The target is the bacterial glutathione import ATP-binding protein GsiA.

Target sequence: MQPVLKVQSLNKSYTSRQGLLRRRSMQVLRDVSFALAPGQTLAIIGETGSGKSTLAKVLAGADMADSGQILLNGQIVEDAGIRNHDCRTIRLIFQDPTRSLNPGLTIGDMLDDCLQYNTELTEEQRYKKIRITLSRVGLLGEHIDYYPHMFSGGQLQRVALARALILDPKVLVLDEALSSLDPSVRAQTVNLLLELQAATGLAYVLITHHLSLVRHMSDEILVLNRGKVVEYGETERVFNTPKSKTMQKLLSA

Starting binder sequence: MRKTKEERLRANVRWAIYVAKVALPDDPDPTFEDLLEAALSYLRFVGGNHPETERRLREALREEMRR

In silico complex, binder last:
């Protein structure tokens, strides 16, 4: 079984200013390694400041690692902080879709930009793709002409999912993407994600603090503490026999 | 419904600069490079890698910071 995503010895430091000319380096990711199989979900958990969101951004190509490798289907897409682009294969969803959606564009224009810049599809083919993708996330074709402010919060999450899905990615990174949803909308979104995974073989990287969601959706858990992997294994084993102090603490809360 | 391709490009560039300014961690005096990298990160999220948009962003950010 070949992993869809493989991460090898990923390191990242954040440099902050301590005055006009002075810089301070803080290591955020420290030798992070893992693999993700097609159709599977890896949960990444840890306390605030553990490096989870930085890892999400690096995986999606929104930020660069300092060193290490990222492989997609056995092909290197990032090595030593240099990314060989295919930005279409790994897509990221943030927890606040309103900050990621341009209020000056309709969602149809936003989705068309994704297709126009990244595919050779004709205008007619792009229009059809947009409508199919909206339907897949439970939205209507008429929504193509809507601006973000015309949607409820639950619908905005569906729009963000459509944007991530429209380029047919292999991996979807969910960075606290379900945290702001009320329980009924979250349940519906989880069901949709599981259905998409079963139908297409899509793999997920799930970053969340909701342990019940982790147990429900994930096949494996990676536990981060201060940028390091402190536990990594099958979800039920990690929950039933946690070996790291970090996981034991998260479970006792 | 249909902003032109050029109108959409301008809207994306303007929004990327806005997001970069409000999304940077509490840096009261970000450099051109800091803002550029934040705005490029946003563009990668919304449309993937597109050289023309990145070029236009660099030009727009230089003009924004000149004043």
């Amino acid at each position: 079984m070949q992993p869809v995503l493989k991460v090898q010895s990923l390191n990242k430091s954040y440099t902050s200013r301590q005055g006009l000319l002075r810089r301070r380096s803080m290591q955020v990711l420290r030798d992070v390694s893992f693999a993700l199989a097609p159709g599977q979900t890896l949960a990444i958990i840890g306390e605030t400041g553990s490096g989870k969101s930085t890892l999400a951004k690096v995986l999606a190509g929104a930020d660069m690692a300092d060193s290490g490798q990222i492989l997609l289907n056995g092909q290197i897409v990032e090595d030593a902080g240099i990314r060989n682009h295919d930005c279409r294969t790994i897509r990221l969803i943030f927890q606040d879709p309103t900050r990621s959606l341009n209020p000056g564009l309709t969602i149809g224009d936003m989705l068309d930009d994704c297709l126009q810049y990244n595919t050779e599809l004709t205008e007619e083919q792009r229009y059809k793709k947009i409508r199919i993708t909206l339907s897949r996330v439970g939205l209507l074709g008429e929504h193509i002409d809507y601006y973000p402010h015309m949607f409820s919060g639950g619908q905005l999450q569906r729009v963000a999912l459509a944007r991530a899905l429209i380029l047919d990615p292999k991996v979807l990174v969910l960075d606290e993407a379900l945290s702001s949803l009320d329980p009924s909308v979250r349940a519906q979104t989880v069901n949709l994600l599981l259905e998409l995974q079963a139908a297409t073989g899509l793999a997920y990287v799930l970053i969340t603090h909701h342990l019940s969601l982790v147990r429900h959706m994930s096949d494996e858990i990676l536990v981060l503490n201060r940028g390091k992997v402190v536990e990594y294994g099958e979800t039920e084993r990690v929950f039933n026999t946690p070996k790291s102090k970090t996981m034991q603490k998260l479970l006792s809360a | 419904m249909r902003k032109t391709k050029e109108e959409r490009l301008r809207a994306n560039v303007r929004w990327a600069i806005y997001v970069a300014k409000v999304a940077l961690p509490d840096d009261p005096d970000p450099t051109f490079e800091d803002l550029l990298e934040a705005a490029l990160s946003y563009l990668r999220f919304v449309g993937g890698n597109h050289p023309e948009t990145e070029r236009r962003l660099r030009e727009a950010l230089r003009e924004e910071m000149r004043r």

All structures and binding changes described here are computed predictions, not measurements.

Does the R8D variant lose or gain affinity relative to the starting binder? It is predicted to lose a great deal. The binder's Arg8, on helix 1, lies against the target's Leu105 and forms salt bridges with Asp109, Asp112 and Asp113. Aspartate would probably be repelled by this acidic patch, and no reliable bound arrangement emerges. The starting binder remains the working design, which changes only when a variant improves on it.

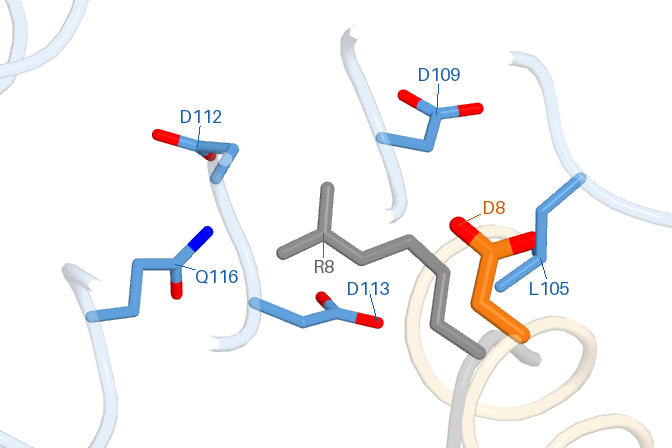
R8D, with the old side chain gray, the new one orange, and target residues Leu105, Asp109, Asp112, Asp113 and Gln116 blue. The close-ups each come from a single predicted structure, whose polar contacts are dashed; a bond that most other predictions lack is treated as absent in the text.

Is R8K with D34Q a gain or a loss for binding? Seemingly a loss, as modelled, and the binder's placement becomes uncertain. Lysine keeps the positive charge but may span the target's aspartates less well than arginine's broad guanidinium group. The binder's Asp34 has no steady target contact, though its substitution could also contribute.

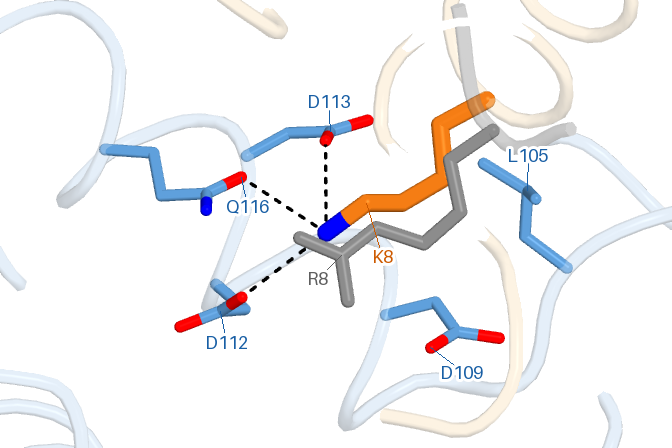
R8K beside target residues Asp109, Asp112 and Asp113.

What would you expect if W15N were applied to the binder? Expect much weaker binding. Trp15, on helix 1, rests against Asn102 and Pro103 in a target loop. Asparagine probably cannot replace that wide aromatic surface, and the variant finds no convincing fit.

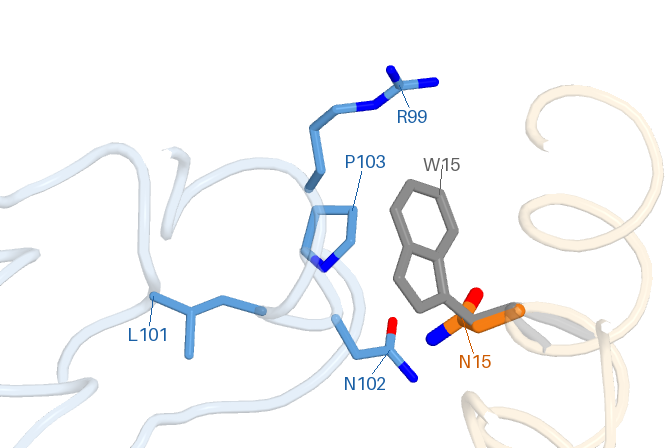
W15N, laid onto the working design's pose, with target residues Asn102 and Pro103.

Does the variant with V46E and T53W lose or gain affinity? It loses predicted affinity. The binder's Val46, on helix 2, grazes the target's Arg91, Ser100, Cys114 and Arg163, while Thr53, on helix 3, just reaches the target's Tyr117. The added charge or bulk may fit poorly, but the complex is too uncertain to show how.

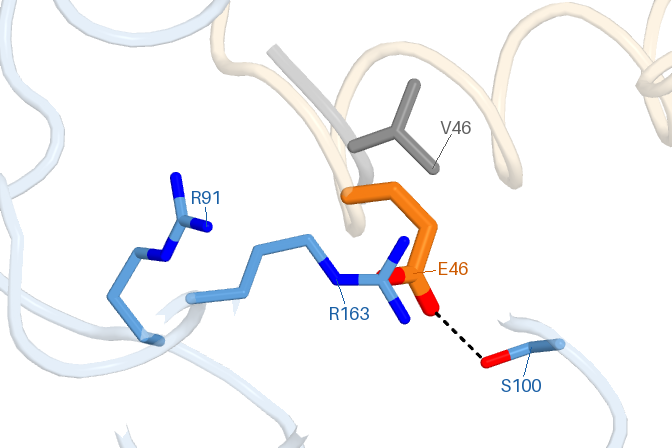
V46E among target residues Arg91, Ser100 and Arg163.

Is R8H a gain or a loss? A loss, according to the prediction. Histidine is shorter than arginine and mostly uncharged at neutral pH, so it probably cannot sustain the salt bridges to the target's aspartates. The binder no longer has a well-defined placement.

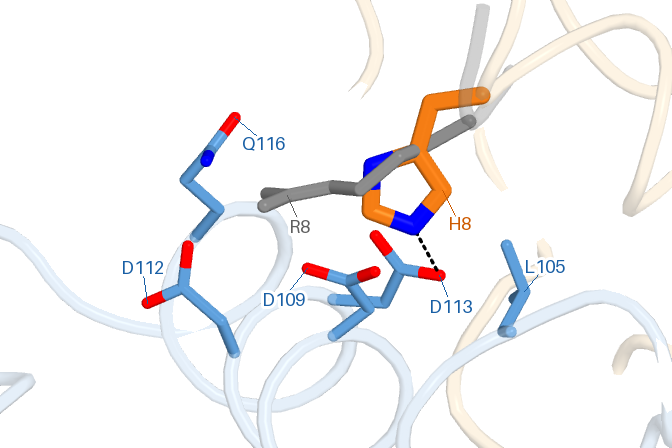
R8H near target residues Leu105, Asp109, Asp112 and Asp113.

What should we expect from L9F? Expect weaker binding. Leu9, on the binder's helix 1, only brushes the target's Tyr117. A larger, rigid ring may crowd this spot, although there is no dependable structure of the variant's complex to confirm that.

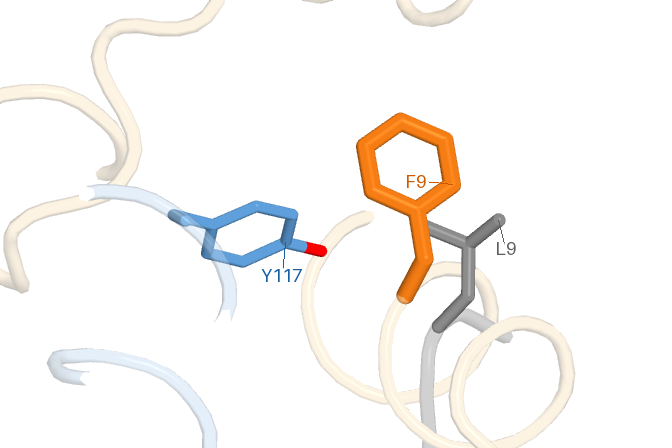
L9F next to the target's Tyr117.

Does K5L lose or gain affinity against the working design? Neither gain nor loss is predicted. Lys5, on helix 1, leans on the target's Gln116. Leucine keeps that contact, and both it and the binder's Leu9 settle against the target's Tyr117, without evident benefit.

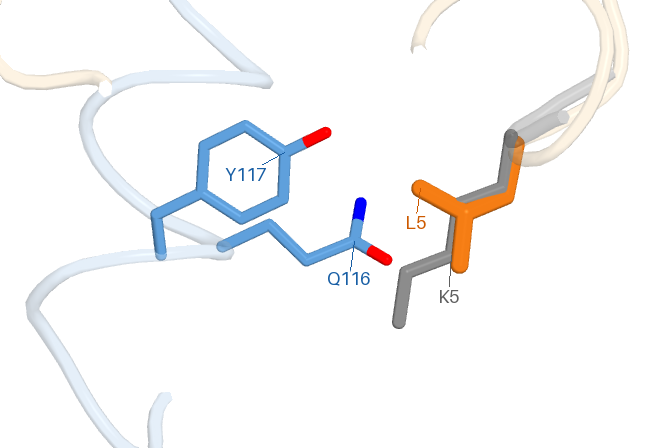
K5L with target residues Gln116 and Tyr117.

Is K3E with Y42M a gain or a loss? Seemingly a wash, as computed. The binder's loop residue 3 leaves the target's Leu105 and hydrogen bonds to Tyr147, but brings a negative charge near Asp109. On helix 2, residue 42 trades the target's Ser100 for Phe94. Elsewhere the binder's Asn12 and Trp15 add contacts while Arg8 loses some, so the effects may cancel.

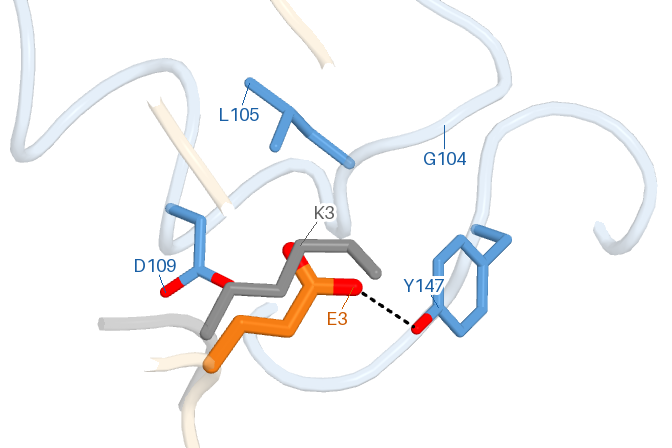
K3E with target residues Leu105, Asp109 and Tyr147.

What would you expect of N12T? Expect roughly unchanged binding. Asn12, on helix 1, hydrogen bonds to the target's Asp113, which threonine only skims. That bond may be dispensable, or offset by a new one from the binder's Tyr42 to the target backbone at Ser100.

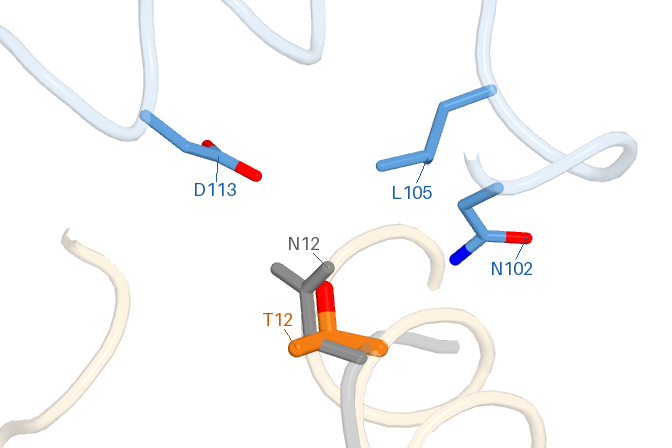
N12T beside target residues Asn102, Leu105 and Asp113.

Does pairing M1H with N12Y lose or gain affinity? It loses affinity in the prediction, and the bound arrangement is unclear. The binder's Met1 has only glancing contact with the target's Thr106 and Asp109. Since position 12 tolerates threonine, tyrosine may simply be too bulky there, but neither substitution is tested alone.

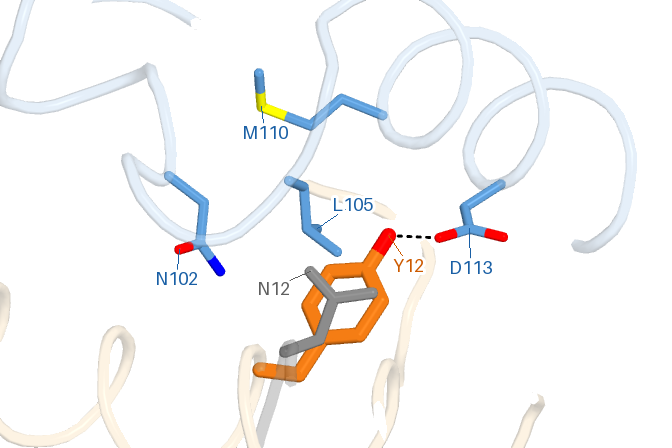
N12Y among target residues Asn102, Leu105, Met110 and Asp113.

Is K5R a gain or a loss for binding? Seemingly neither, as modelled. Arginine sits more loosely against the target's Gln116 than lysine does, while the binder's Arg8 gains a hydrogen bond to that residue. Together with K5L, this suggests that position 5 is tolerant.

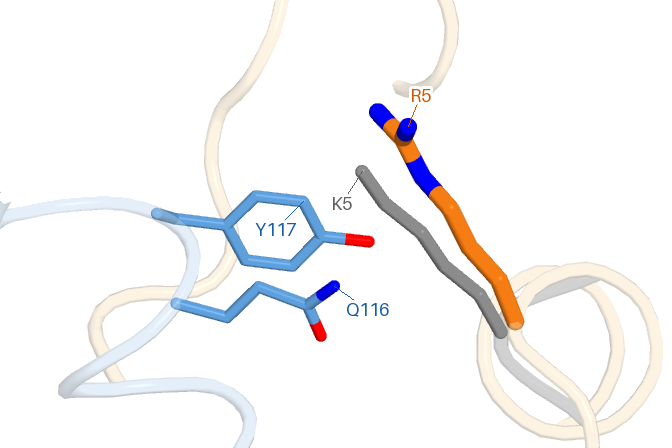
K5R near target residues Gln116 and Tyr117.

What would you expect if F45V were applied? Expect much stronger binding. On helix 2, valine meets the same hydrophobic target residues as phenylalanine: Ala62, Leu92 and Phe94. The smaller side chain may let the helix seat better, since the binder's Ser41 now nestles against the target's Ala62, Arg44 reaches the target's Cys87, and Tyr42 hydrogen bonds to the target backbone at Ser100. This variant becomes the working design.

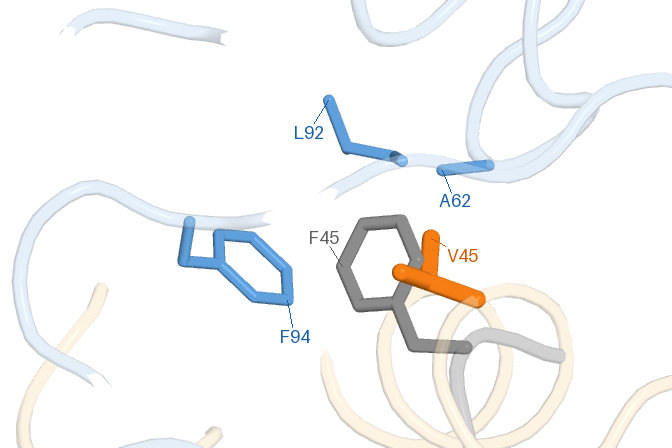
F45V with target residues Ala62, Leu92 and Phe94.

Does R2Q with V46H lose or gain affinity relative to this new working design? It is predicted to lose heavily. The binder's Arg2 gives up a salt bridge to the target's Asp109. Histidine at 46 contacts the target's Phe94 and Ser100 and hydrogen bonds to Arg163, but lacks valine's backbone hydrogen bond to Arg91. The binder's Arg44 also leaves the target's Cys87, so extra bulk may be unseating helix 2.

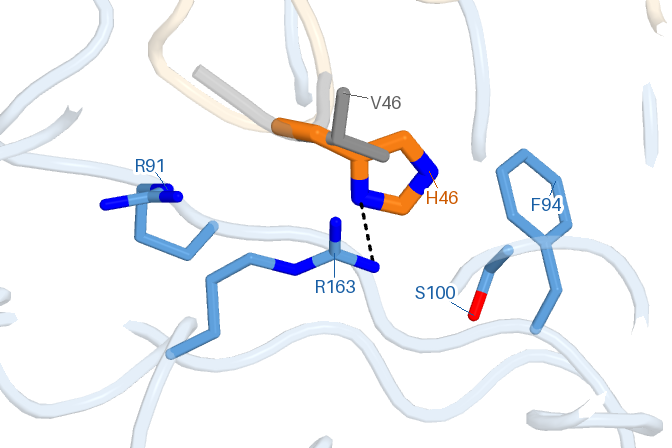
V46H among target residues Arg91, Phe94, Ser100 and Arg163.

Is R2A a gain or a loss? A wash, by the prediction. Alanine in this binder loop also removes the salt bridge to the target's Asp109. That pairing therefore seems expendable, which makes V46H the likelier cause of the previous loss.

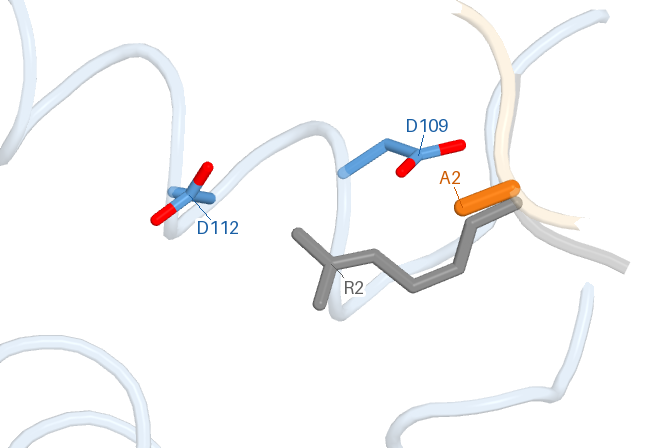
R2A near target residues Asp109 and Asp112.

What should we expect from W15Y? Expect stronger binding. Tyrosine keeps an aromatic ring against the target's Asn102 and Pro103, adds contact with Leu101, and hydrogen bonds to the backbone of Arg99. Helix 2 contacts also rearrange, with Tyr42 reaching the target's Phe94 and Arg44 replacing Ser41 at the target's Ala62, while the binder's Arg2 loses its salt bridge. A ring tipped with a hydroxyl appears to suit this target loop, and W15Y joins F45V in the working design.

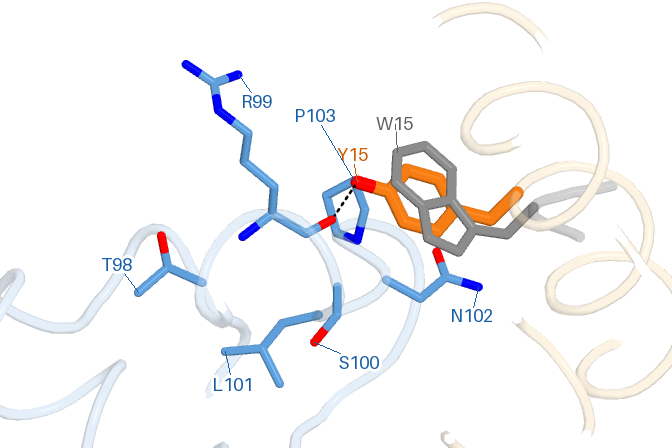
W15Y with target residues Arg99, Leu101, Asn102 and Pro103.

Does Y15T lose or gain affinity? Predicted affinity falls sharply, and no trustworthy complex emerges. Threonine has a hydroxyl too, but is probably too short to reach the target's Arg99 backbone or cover Pro103. As with asparagine, the missing ring seems to matter.

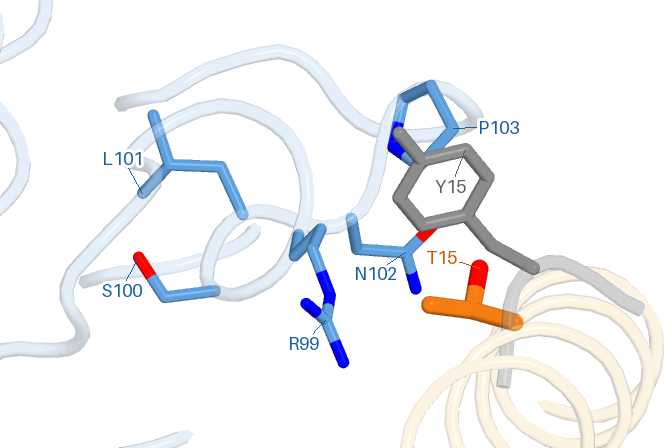
Y15T beside the target stretch from Arg99 to Pro103.

Is R8V with G47P a gain or a loss? A large loss, as computed. Valine still touches the target's Leu105 and Asp113 but cannot form salt bridges. Proline, on helix 2, contacts the target's Arg91, Cys114 and Arg163 but loses glycine's backbone hydrogen bond to Asn118. The binder shifts, and a new salt bridge from its Lys3 to the target's Asp109 evidently does not compensate. Either substitution, or both, could be responsible.

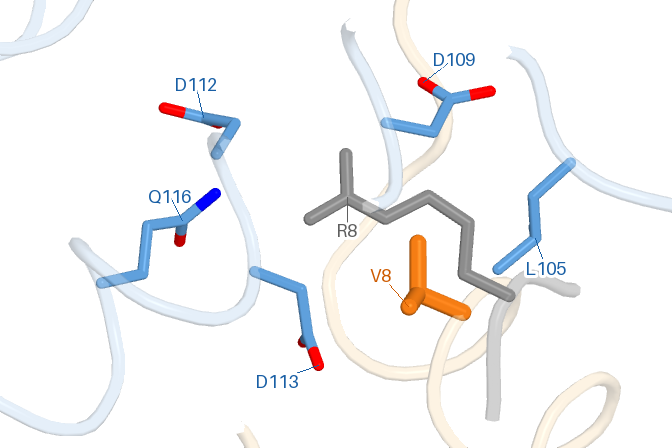
R8V with target residues Leu105, Asp109, Asp112 and Asp113.

What would you expect if D29L and G47L were applied together? Expect stronger binding. Leucine at 47 keeps the backbone hydrogen bond to the target's Asn118 and lays a side chain against Tyr117, where the binder's Thr53 also takes over from His50. The binder's Ser41 hydrogen bonds to the target's Ala62 backbone and Asp63, and the binder's Glu37 no longer sits close to that aspartate. Loop position 29 has no steady target contact before or after, so G47L is the likelier contributor, though no variant isolates it. Both substitutions are kept.

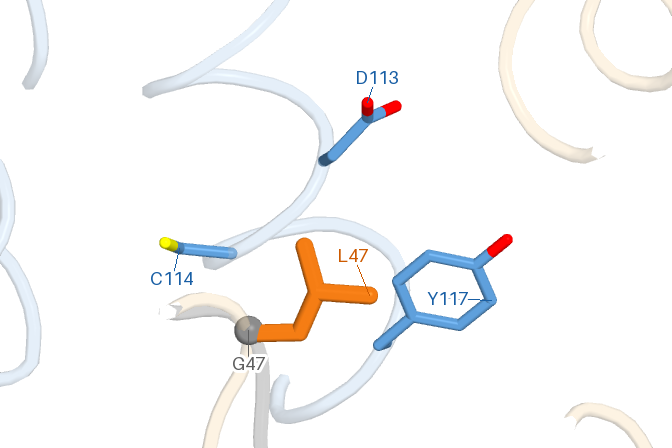
G47L near target residues Asp113, Cys114 and Tyr117.

Which design comes out best overall? The one carrying W15Y, D29L, F45V and G47L, which has a confidently modelled interface and is predicted to bind far better than the start.

Its sequence: MRKTKEERLRANVRYAIYVAKVALPDDPLPTFEDLLEAALSYLRVVLGNHPETERRLREALREEMRR

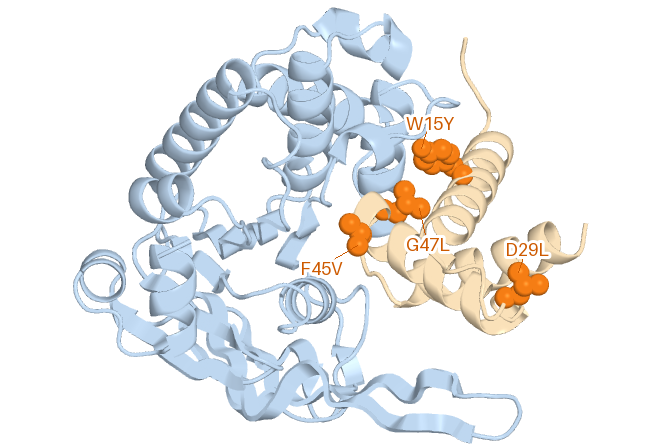
The final complex, with the target pale blue, the binder pale orange, and side chains that differ from the start as orange spheres.

What does this target want from a binder? On helix 1, the predictions favor arginine at position 8, facing the target's Asp109, Asp112 and Asp113. They also favor an aromatic ring at 15 against the target's Asn102 and Pro103, preferably tyrosine, which bonds to the Arg99 backbone. On helix 2, they favor compact valines at 45, against the target's Leu92 and Phe94, and at 46, beside its Arg163. Leucine at 47, tested only alongside D29L, appears to suit the target's Tyr117 while preserving the backbone bond to Asn118.

Binder positions 2 and 5 tolerate the single substitutions tried, and 12 accepts threonine. The predictions argue against replacing Arg8, putting a small polar residue at 15, or using phenylalanine at 9 or 45. Paired substitutions also cast doubt on tyrosine at 12, glutamate or histidine at 46, proline at 47 and tryptophan at 53.